Researcher: The target is arsenate reductase from Chitinophagaceae.

Target sequence: MITLLHINTCSKSRCALDFVQTSHQEFEIRDYIADPLNKAELQDLLEKLKAKPLDIIRKGALLFKEQYEGKVLSDAEWIEVLVEHPALLERPILIDGEVALVGRPPERIAAYLQTKG

Starting nanobody sequence: QVQLVESGGGLVQAGGSLTLSCVASGRTAIIFDMGWFRQAPGKEREFVAAIEWIGGSTNYADSVKGRFTISRDDAKNTVYLQMNSLKPEETAVYYCAASQNESFGGSPDRVHYWGQGTQVTVSS

The predicted pose of the binder on its target:
Amino acid sequence: MITLLHINTCSKSRCALDFVQTSHQEFEIRDYIADPLNKAELQDLLEKLKAKPLDIIRKGALLFKEQYEGKVLSDAEWIEVLVEHPALLERPILIDGEVALVGRPPERIAAYLQTKG
Amino acid sequence: QVQLVESGGGLVQAGGSLTLSCVASGRTAIIFDMGWFRQAPGKEREFVAAIEWIGGSTNYADSVKGRFTISRDDAKNTVYLQMNSLKPEETAVYYCAASQNESFGGSPDRVHYWGQGTQVTVSS
Repeated sequence: MITLLHINTCSKSRCALDFVQTSHQEFEIRDYIADPLNKAELQDLLEKLKAKPLDIIRKGALLFKEQYEGKVLSDAEWIEVLVEHPALLERPILIDGEVALVGRPPERIAAYLQTKG
Repeated sequence: QVQLVESGGGLVQAGGSLTLSCVASGRTAIIFDMGWFRQAPGKEREFVAAIEWIGGSTNYADSVKGRFTISRDDAKNTVYLQMNSLKPEETAVYYCAASQNESFGGSPDRVHYWGQGTQVTVSS
């Protein structure tokens, strides 16, 4: 089961949705703003991505620039920032079992889906 | 999991050319950057070249610009490093490298998958 972490206001996220919708794969959409990821879900996601929490934070977001840029926080503290501020999560993200993929550029999602066949 | 296997290393005279290959296998669709680092005896691994898996954008260390070319064969999941006008100081073990979900940015700390390395020796 593929899960796409998605919001409609992001053009790259809409591209990824289109790729998933036109695939031969069963999938679900998670609106991570309306239904935010909790701490355990974020930890699991980071393991699948092989990423640090800061790697999946939208550093161009005004909130990040105003309140967090330049600060030295632990990984646990960055996870708490993502729990508190779901809008800081980078998107889109595809989750497929033990694998996760940031869809930037969204063509990475298309390439991944082609390998599932 | 991604596995990387290098080939093409060897002995070459200064001013000569050599082509390295790296074949990626496993979950290759998760790769963001693929490329090369090198390590001379007693030195730290240093960035050589990278190619973005999707889109094909390339980046080179200043010391190799104009002499080295990185390229990719999508059908074979293979990245090539064409090394021309080789210098003795370029003698090193060359490592294939790949990242998941981010660019190397020239840093070995951002590499998630390493090959075992292939020796390049440039004789004076």

Modeller: Every structure and binding outcome here is a prediction from a modelled interface, not a measurement.

Researcher: The first mutant carries I54N, in the binder's CDR2. How does it fare?

Modeller: I54 rests against the target's P105 and R108. The mutant scores below the starting design, which remains the parent. Its binding position is uncertain, so N54 has no contacts I can trust. A polar amide probably covers the proline ring and the arginine's hydrocarbon stem less well than isoleucine.

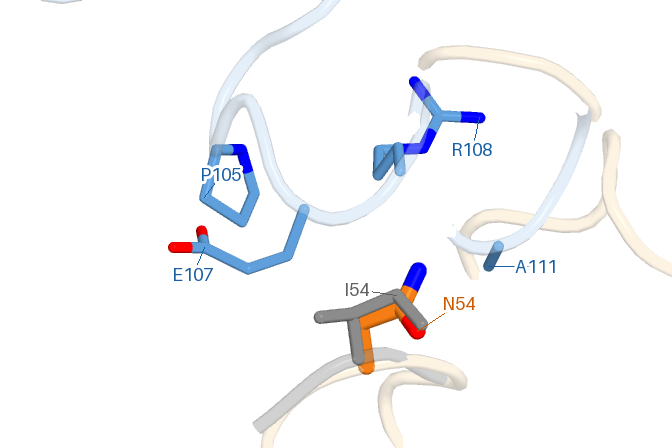
I54N beside target P105, E107, R108 and A111, with the old side chain gray, the new one orange and target residues blue. Here and below, any dashes link polar atoms that lie close in one sampled model; some don't hold up in repeat predictions, and the text doesn't count them.

Researcher: What about Y113W, in CDR3?

Modeller: Y113 only grazes the target's K50. The change is predicted to boost binding, and this mutant becomes the parent. W113 lies against K50, plausibly because the larger ring reaches more of the lysine's carbon chain. The binder's Q100 also gains a backbone hydrogen bond to target R108.

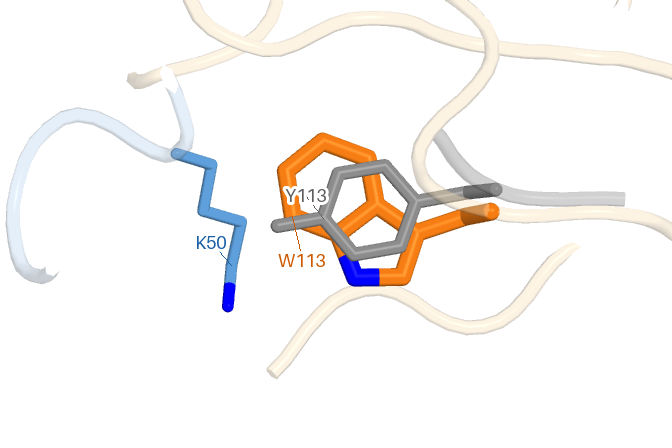
Y113W next to target K50.

Researcher: And I54E together with the reversal W113Y?

Modeller: I54 touches target P105 and R108, while W113 touches K50. The pair scores far below the parent, with no reliable placement. Glutamate might seem a natural partner for R108, but losing nonpolar contact at both sites may outweigh any charge attraction.

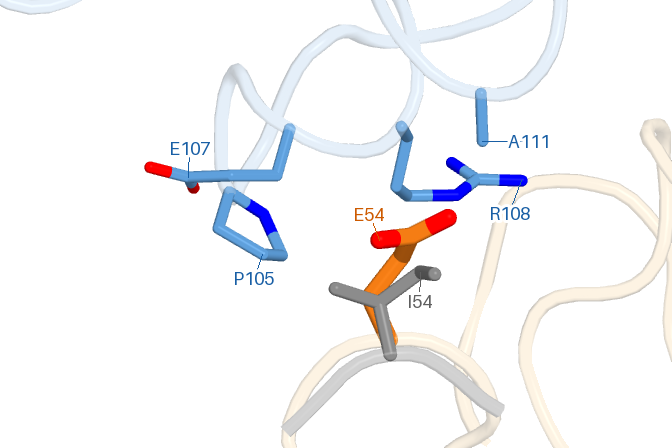
I54E laid onto the parent's pose, near target P105, E107, R108 and A111.

Researcher: How does I54T do alongside Q100N?

Modeller: I54 covers the same patch. Q100, in CDR3, hydrogen-bonds to the backbone of target K48 and A100, leans on L49 and K50, and bonds to R108 through its own backbone. These changes are predicted to destabilize the complex severely, and the new contacts are unclear. Asparagine may be too short to bridge those backbone groups, and threonine offers less nonpolar surface; either could be responsible.

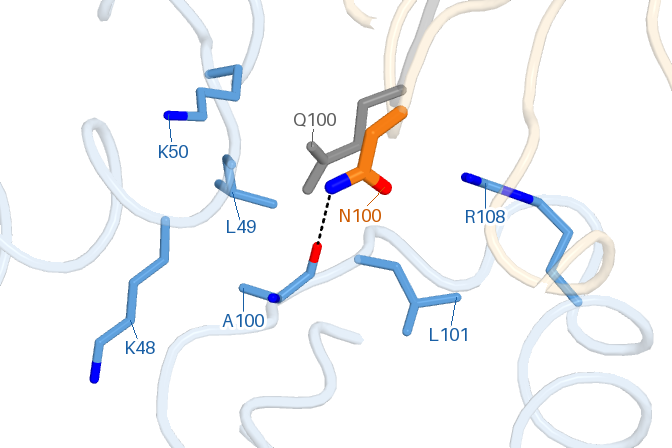
Q100N among target K48, L49, K50, A100, L101 and R108.

Researcher: What happens with F32Y and Q100D?

Modeller: F32, in CDR1, lies against target R108, and Q100 links the backbone of target K48 and A100. The combination is predicted to be highly damaging. No dependable bound arrangement emerges. Aspartate cannot donate hydrogen bonds to backbone carbonyls as glutamine can, which is a plausible cause, though this mutant doesn't separate the changes.

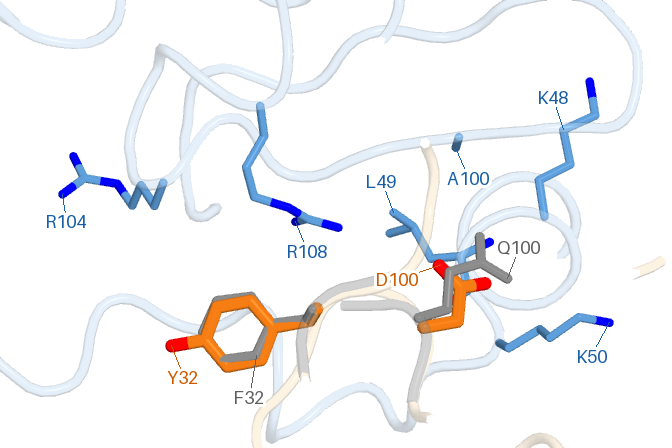
Q100D and F32Y laid onto the parent's pose, with target K48, L49, K50, A100, R104 and R108.

Researcher: And Q100M alone?

Modeller: Besides its hydrogen bonds, Q100 has close contact with target L49 and K50. Methionine is predicted to diminish binding sharply, leaving the binder's position unresolved. It has similar reach but no amide, which suggests that filling the space is not enough and the hydrogen bonds matter.

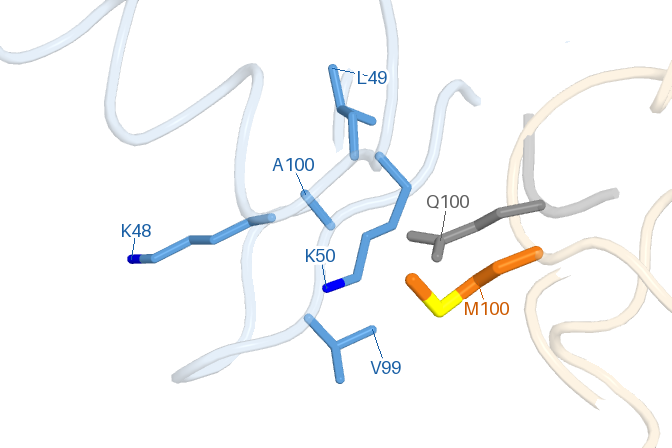
Q100M near target K48, L49, K50, V99 and A100.

Researcher: What do I30F and N101F do together?

Modeller: I30, in CDR1, touches target L101 and Y112, and its backbone bonds to R108. N101, in CDR3, hydrogen-bonds to target R108 and the backbone of L49, A100 and V102. The mutant scores far below the parent and cannot be placed with confidence. Phenylalanine lacks asparagine's polar group, and either new ring may crowd the interface.

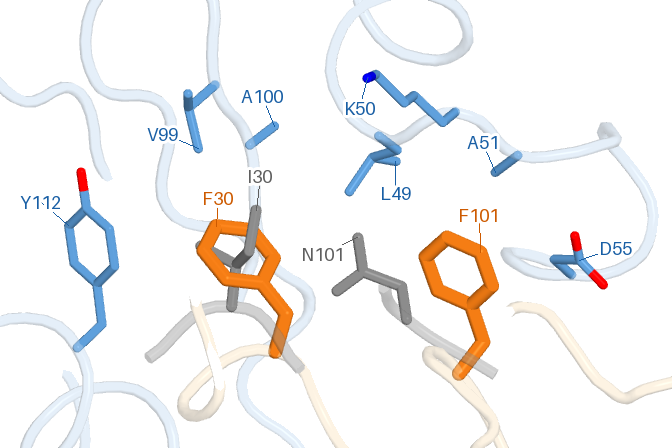
N101F and I30F with target L49, K50, A51, D55, V99, A100 and Y112.

Researcher: How about A29E with N101S?

Modeller: A29, in CDR1, sits against target Y112, and N101 makes the hydrogen bonds just described. Together the changes are predicted to destabilize the complex greatly. Without a trustworthy structure, I can only suggest that serine falls short of asparagine's partners, or that glutamate brings unwelcome bulk and charge against the tyrosine.

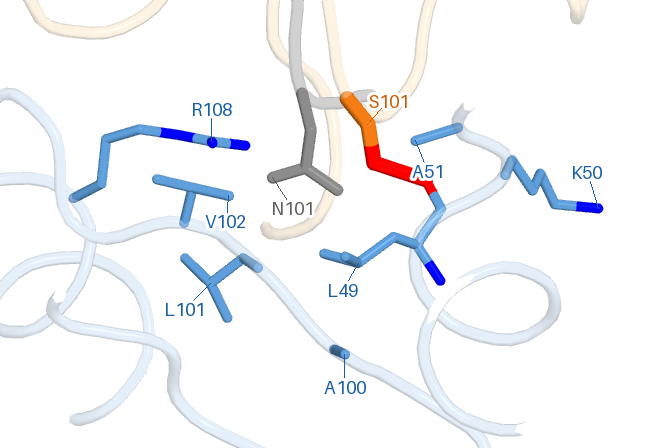
N101S among target L49, K50, A51, A100, L101, V102 and R108.

Researcher: What about F32Y paired with S103G?

Modeller: F32 touches target R108, while S103, in CDR3, has no lasting contact. This pair is predicted to be advantageous, and both changes enter the parent. Y32 still lies against R108, G103 makes no steady contact, and binder I30 loses its contact with target L101. The contacts don't explain the gain, and neither change can take sole credit. It does make Q100D the likelier culprit in the earlier mutant containing F32Y.

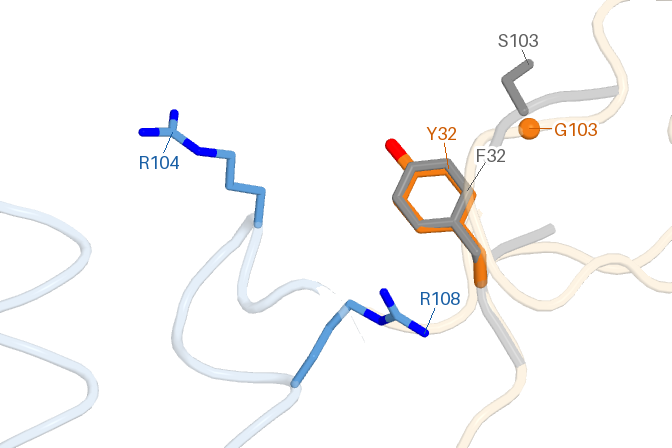
F32Y and S103G, shown with target R104 and R108.

Researcher: How does the binder's S99G fare?

Modeller: S99, in CDR3, has no persistent contact with the target. The change is predicted to be very damaging, and the mutant has no well-defined binding position. Direct contacts don't account for that. Glycine may loosen the loop just before the binder's Q100.

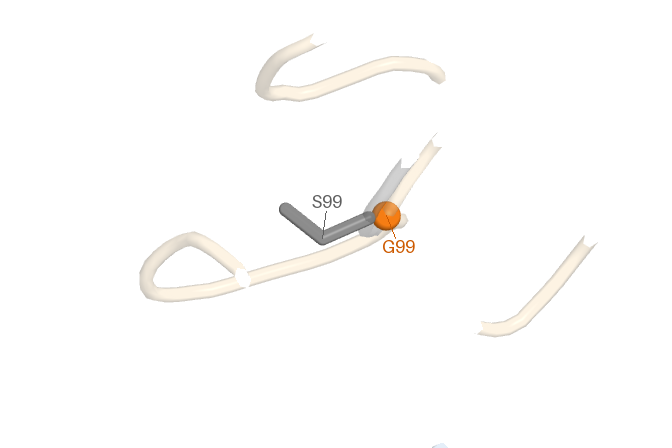
S99G, with no target residue close enough to be drawn.

Researcher: And the binder's H112Q?

Modeller: H112, in CDR3, rests on target K50 and hydrogen-bonds to its backbone. The mutant scores far below the parent, and its contacts are uncertain. Glutamine can also form hydrogen bonds, so the flat, rigid histidine ring may be what allows bonding and packing at once.

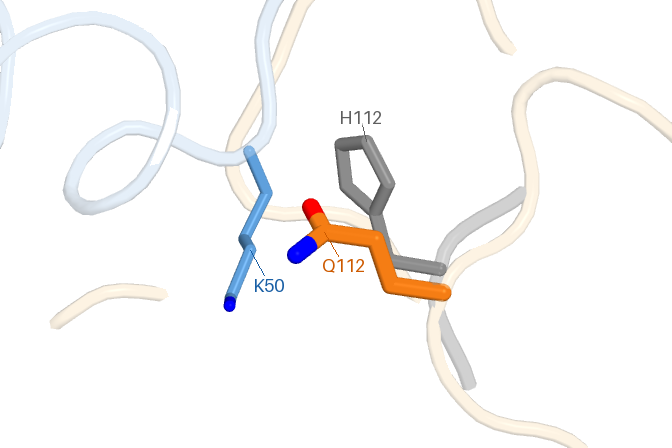
H112Q beside target K50.

Researcher: What does I30L do?

Modeller: I30 touches target Y112 and bonds to R108 through its backbone. Leucine is predicted to be tolerated, scoring about level with the parent, which keeps I30. L30 preserves both interactions and also reaches target V99. A similar aliphatic side chain apparently serves equally well, and the added contact brings no clear benefit.

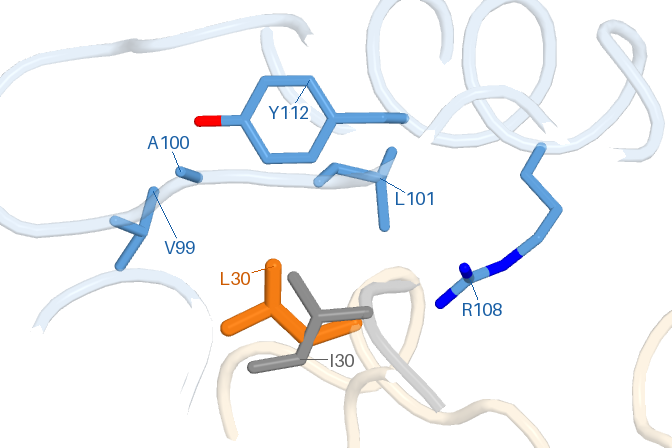
I30L among target V99, A100, L101, R108 and Y112.

Researcher: What about N101V?

Modeller: In this parent, N101 simply rests against target A51, without its earlier hydrogen bonds. Valine is predicted to diminish binding greatly, and no convincing placement results. The A51 contact alone doesn't explain this. A branched, nonpolar side chain may distort the loop or sit poorly near the target's polar backbone.

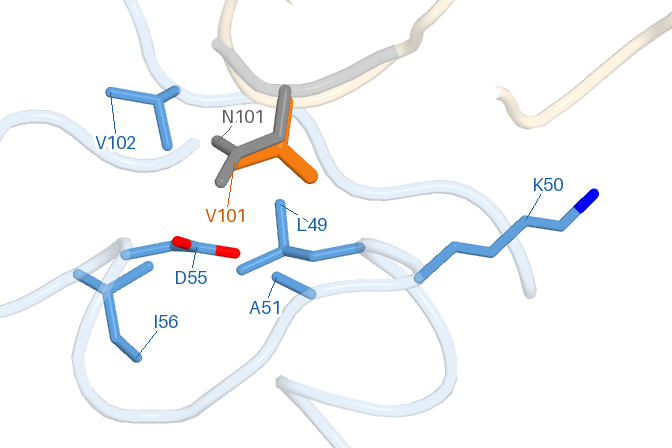
N101V near target L49, K50, A51, D55, I56 and V102.

Researcher: How does Q100H compare?

Modeller: Q100 now hydrogen-bonds to the backbone of target L49 as well as K48 and A100. The mutant scores far below the parent, with its bound geometry in doubt. Histidine has donor and acceptor atoms, but its ring probably cannot put them where glutamine's flexible chain puts the amide.

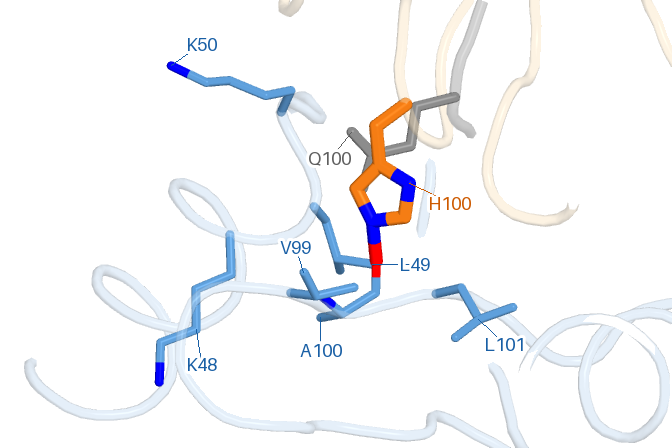
Q100H with target K48, L49, K50, V99, A100 and L101.

Researcher: What happens with D33A and G106R?

Modeller: Neither D33, in CDR1, nor G106, in CDR3, touches the target consistently. The pair is predicted to stabilize the complex, so this mutant becomes the parent. Neither new residue makes steady contact either. However, binder N101 gains a hydrogen bond to the backbone of target K50, and binder E102 no longer sits near the like-charged target D55. The benefit may come indirectly from a shift in the loops, though I can't assign it to either change.

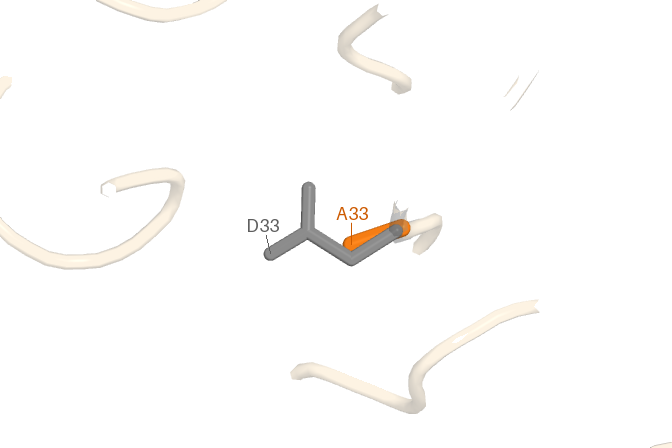
D33A, with no target residue near enough to appear.

Researcher: And Y32F with W53G?

Modeller: Y32 lies against target R108, while W53, in CDR2, has no regular target contact. This mutant is predicted to diminish binding steeply. F32 keeps the R108 contact and G53 has no steady partner, but the neighbouring I54 loses its hold on target P105. Tryptophan may brace CDR2, although losing the tyrosine hydroxyl could also contribute.

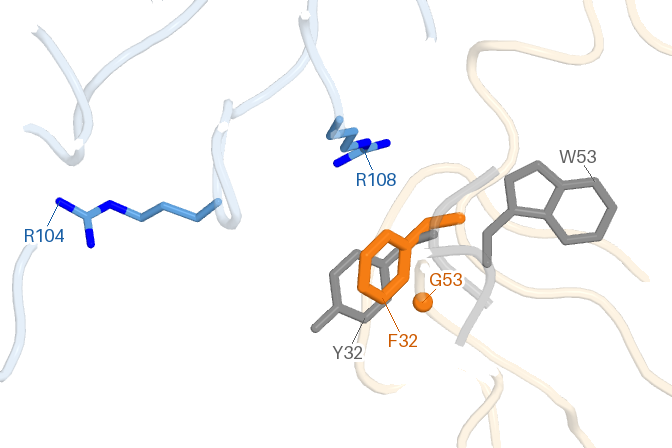
Y32F and W53G, shown with target R104 and R108.

Researcher: What about Y32V alone?

Modeller: Y32 again starts against target R108. Valine is predicted to destabilize the complex severely, and its contacts can't be read reliably. Tyrosine and phenylalanine both offer arginine a broad aromatic face, which a small branched side chain probably cannot replace.

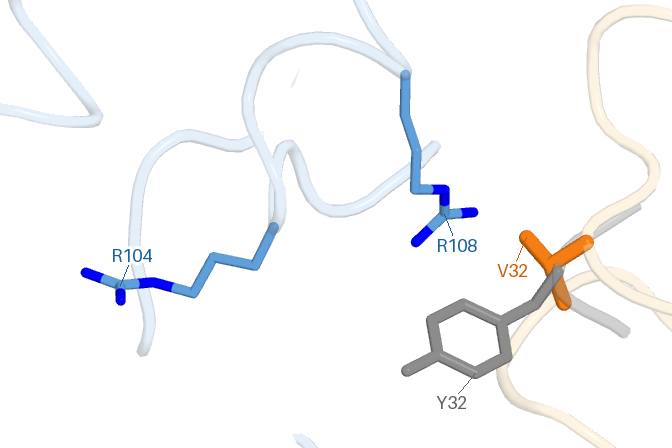
Y32V near target R104 and R108.

Researcher: How do I30R and Q100W fare together?

Modeller: I30 contacts target Y112 and R108, and Q100 bonds to the backbone of target K48, L49 and A100. The mutant scores far below the parent, with no credible binding position. Tryptophan is unlikely to reproduce glutamine's bonds, and the new arginine may be repelled by target R108. Their shares of the loss are unknown.

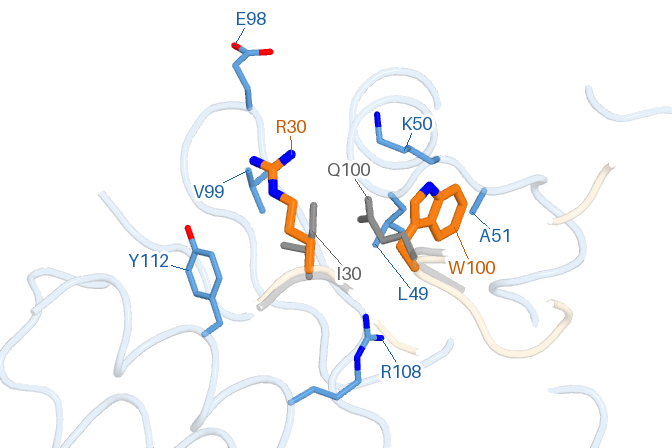
Q100W and I30R laid onto the parent's pose, with target L49, K50, A51, E98, V99, R108 and Y112.

Researcher: Which design comes out best overall?

Modeller: The one carrying F32Y, D33A, S103G, G106R and Y113W. It scores far above the starting design, and its predicted interface is moderately confident.

Final sequence: QVQLVESGGGLVQAGGSLTLSCVASGRTAIIYAMGWFRQAPGKEREFVAAIEWIGGSTNYADSVKGRFTISRDDAKNTVYLQMNSLKPEETAVYYCAASQNEGFGRSPDRVHWWGQGTQVTVSS

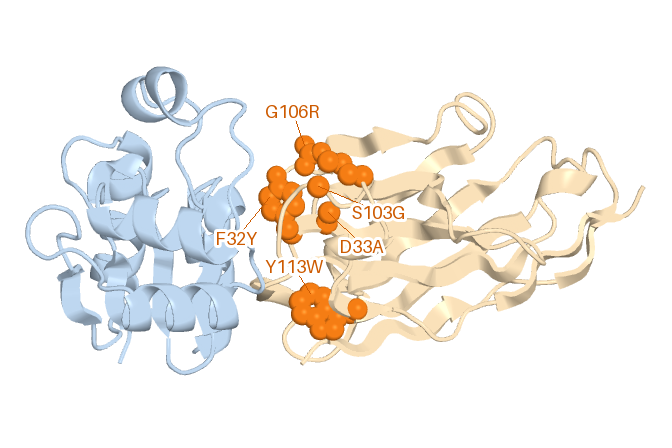
The whole final complex, with the target pale blue, the binder pale orange and side chains that differ from the start as orange spheres.

Researcher: So what does this target want from a binder?

Modeller: The predictions favor a CDR3 that hydrogen-bonds to the target's backbone from K48 to K50. That means glutamine at binder position 100, asparagine at 101 and histidine at 112, with tryptophan at 113 covering target K50. Binder R110 adds a salt bridge to target D55 in the final model, though no mutant tests it.

Around the target's P105, R108 and Y112, they favor nonpolar and aromatic partners: isoleucine at binder position 54, an aromatic ring at 32, and isoleucine or leucine at 30. Binder A29 and R27 touch target Y112 and V99 respectively, but neither is changed on its own.

They disfavor polar replacements for binder I54 and every replacement tried for Q100 or N101, although several of those come paired with other changes. Residues without steady contact also seem to matter: the predictions favor keeping the binder's S99 and probably W53 over glycine, and they favor F32Y with S103G and D33A with G106R as pairs.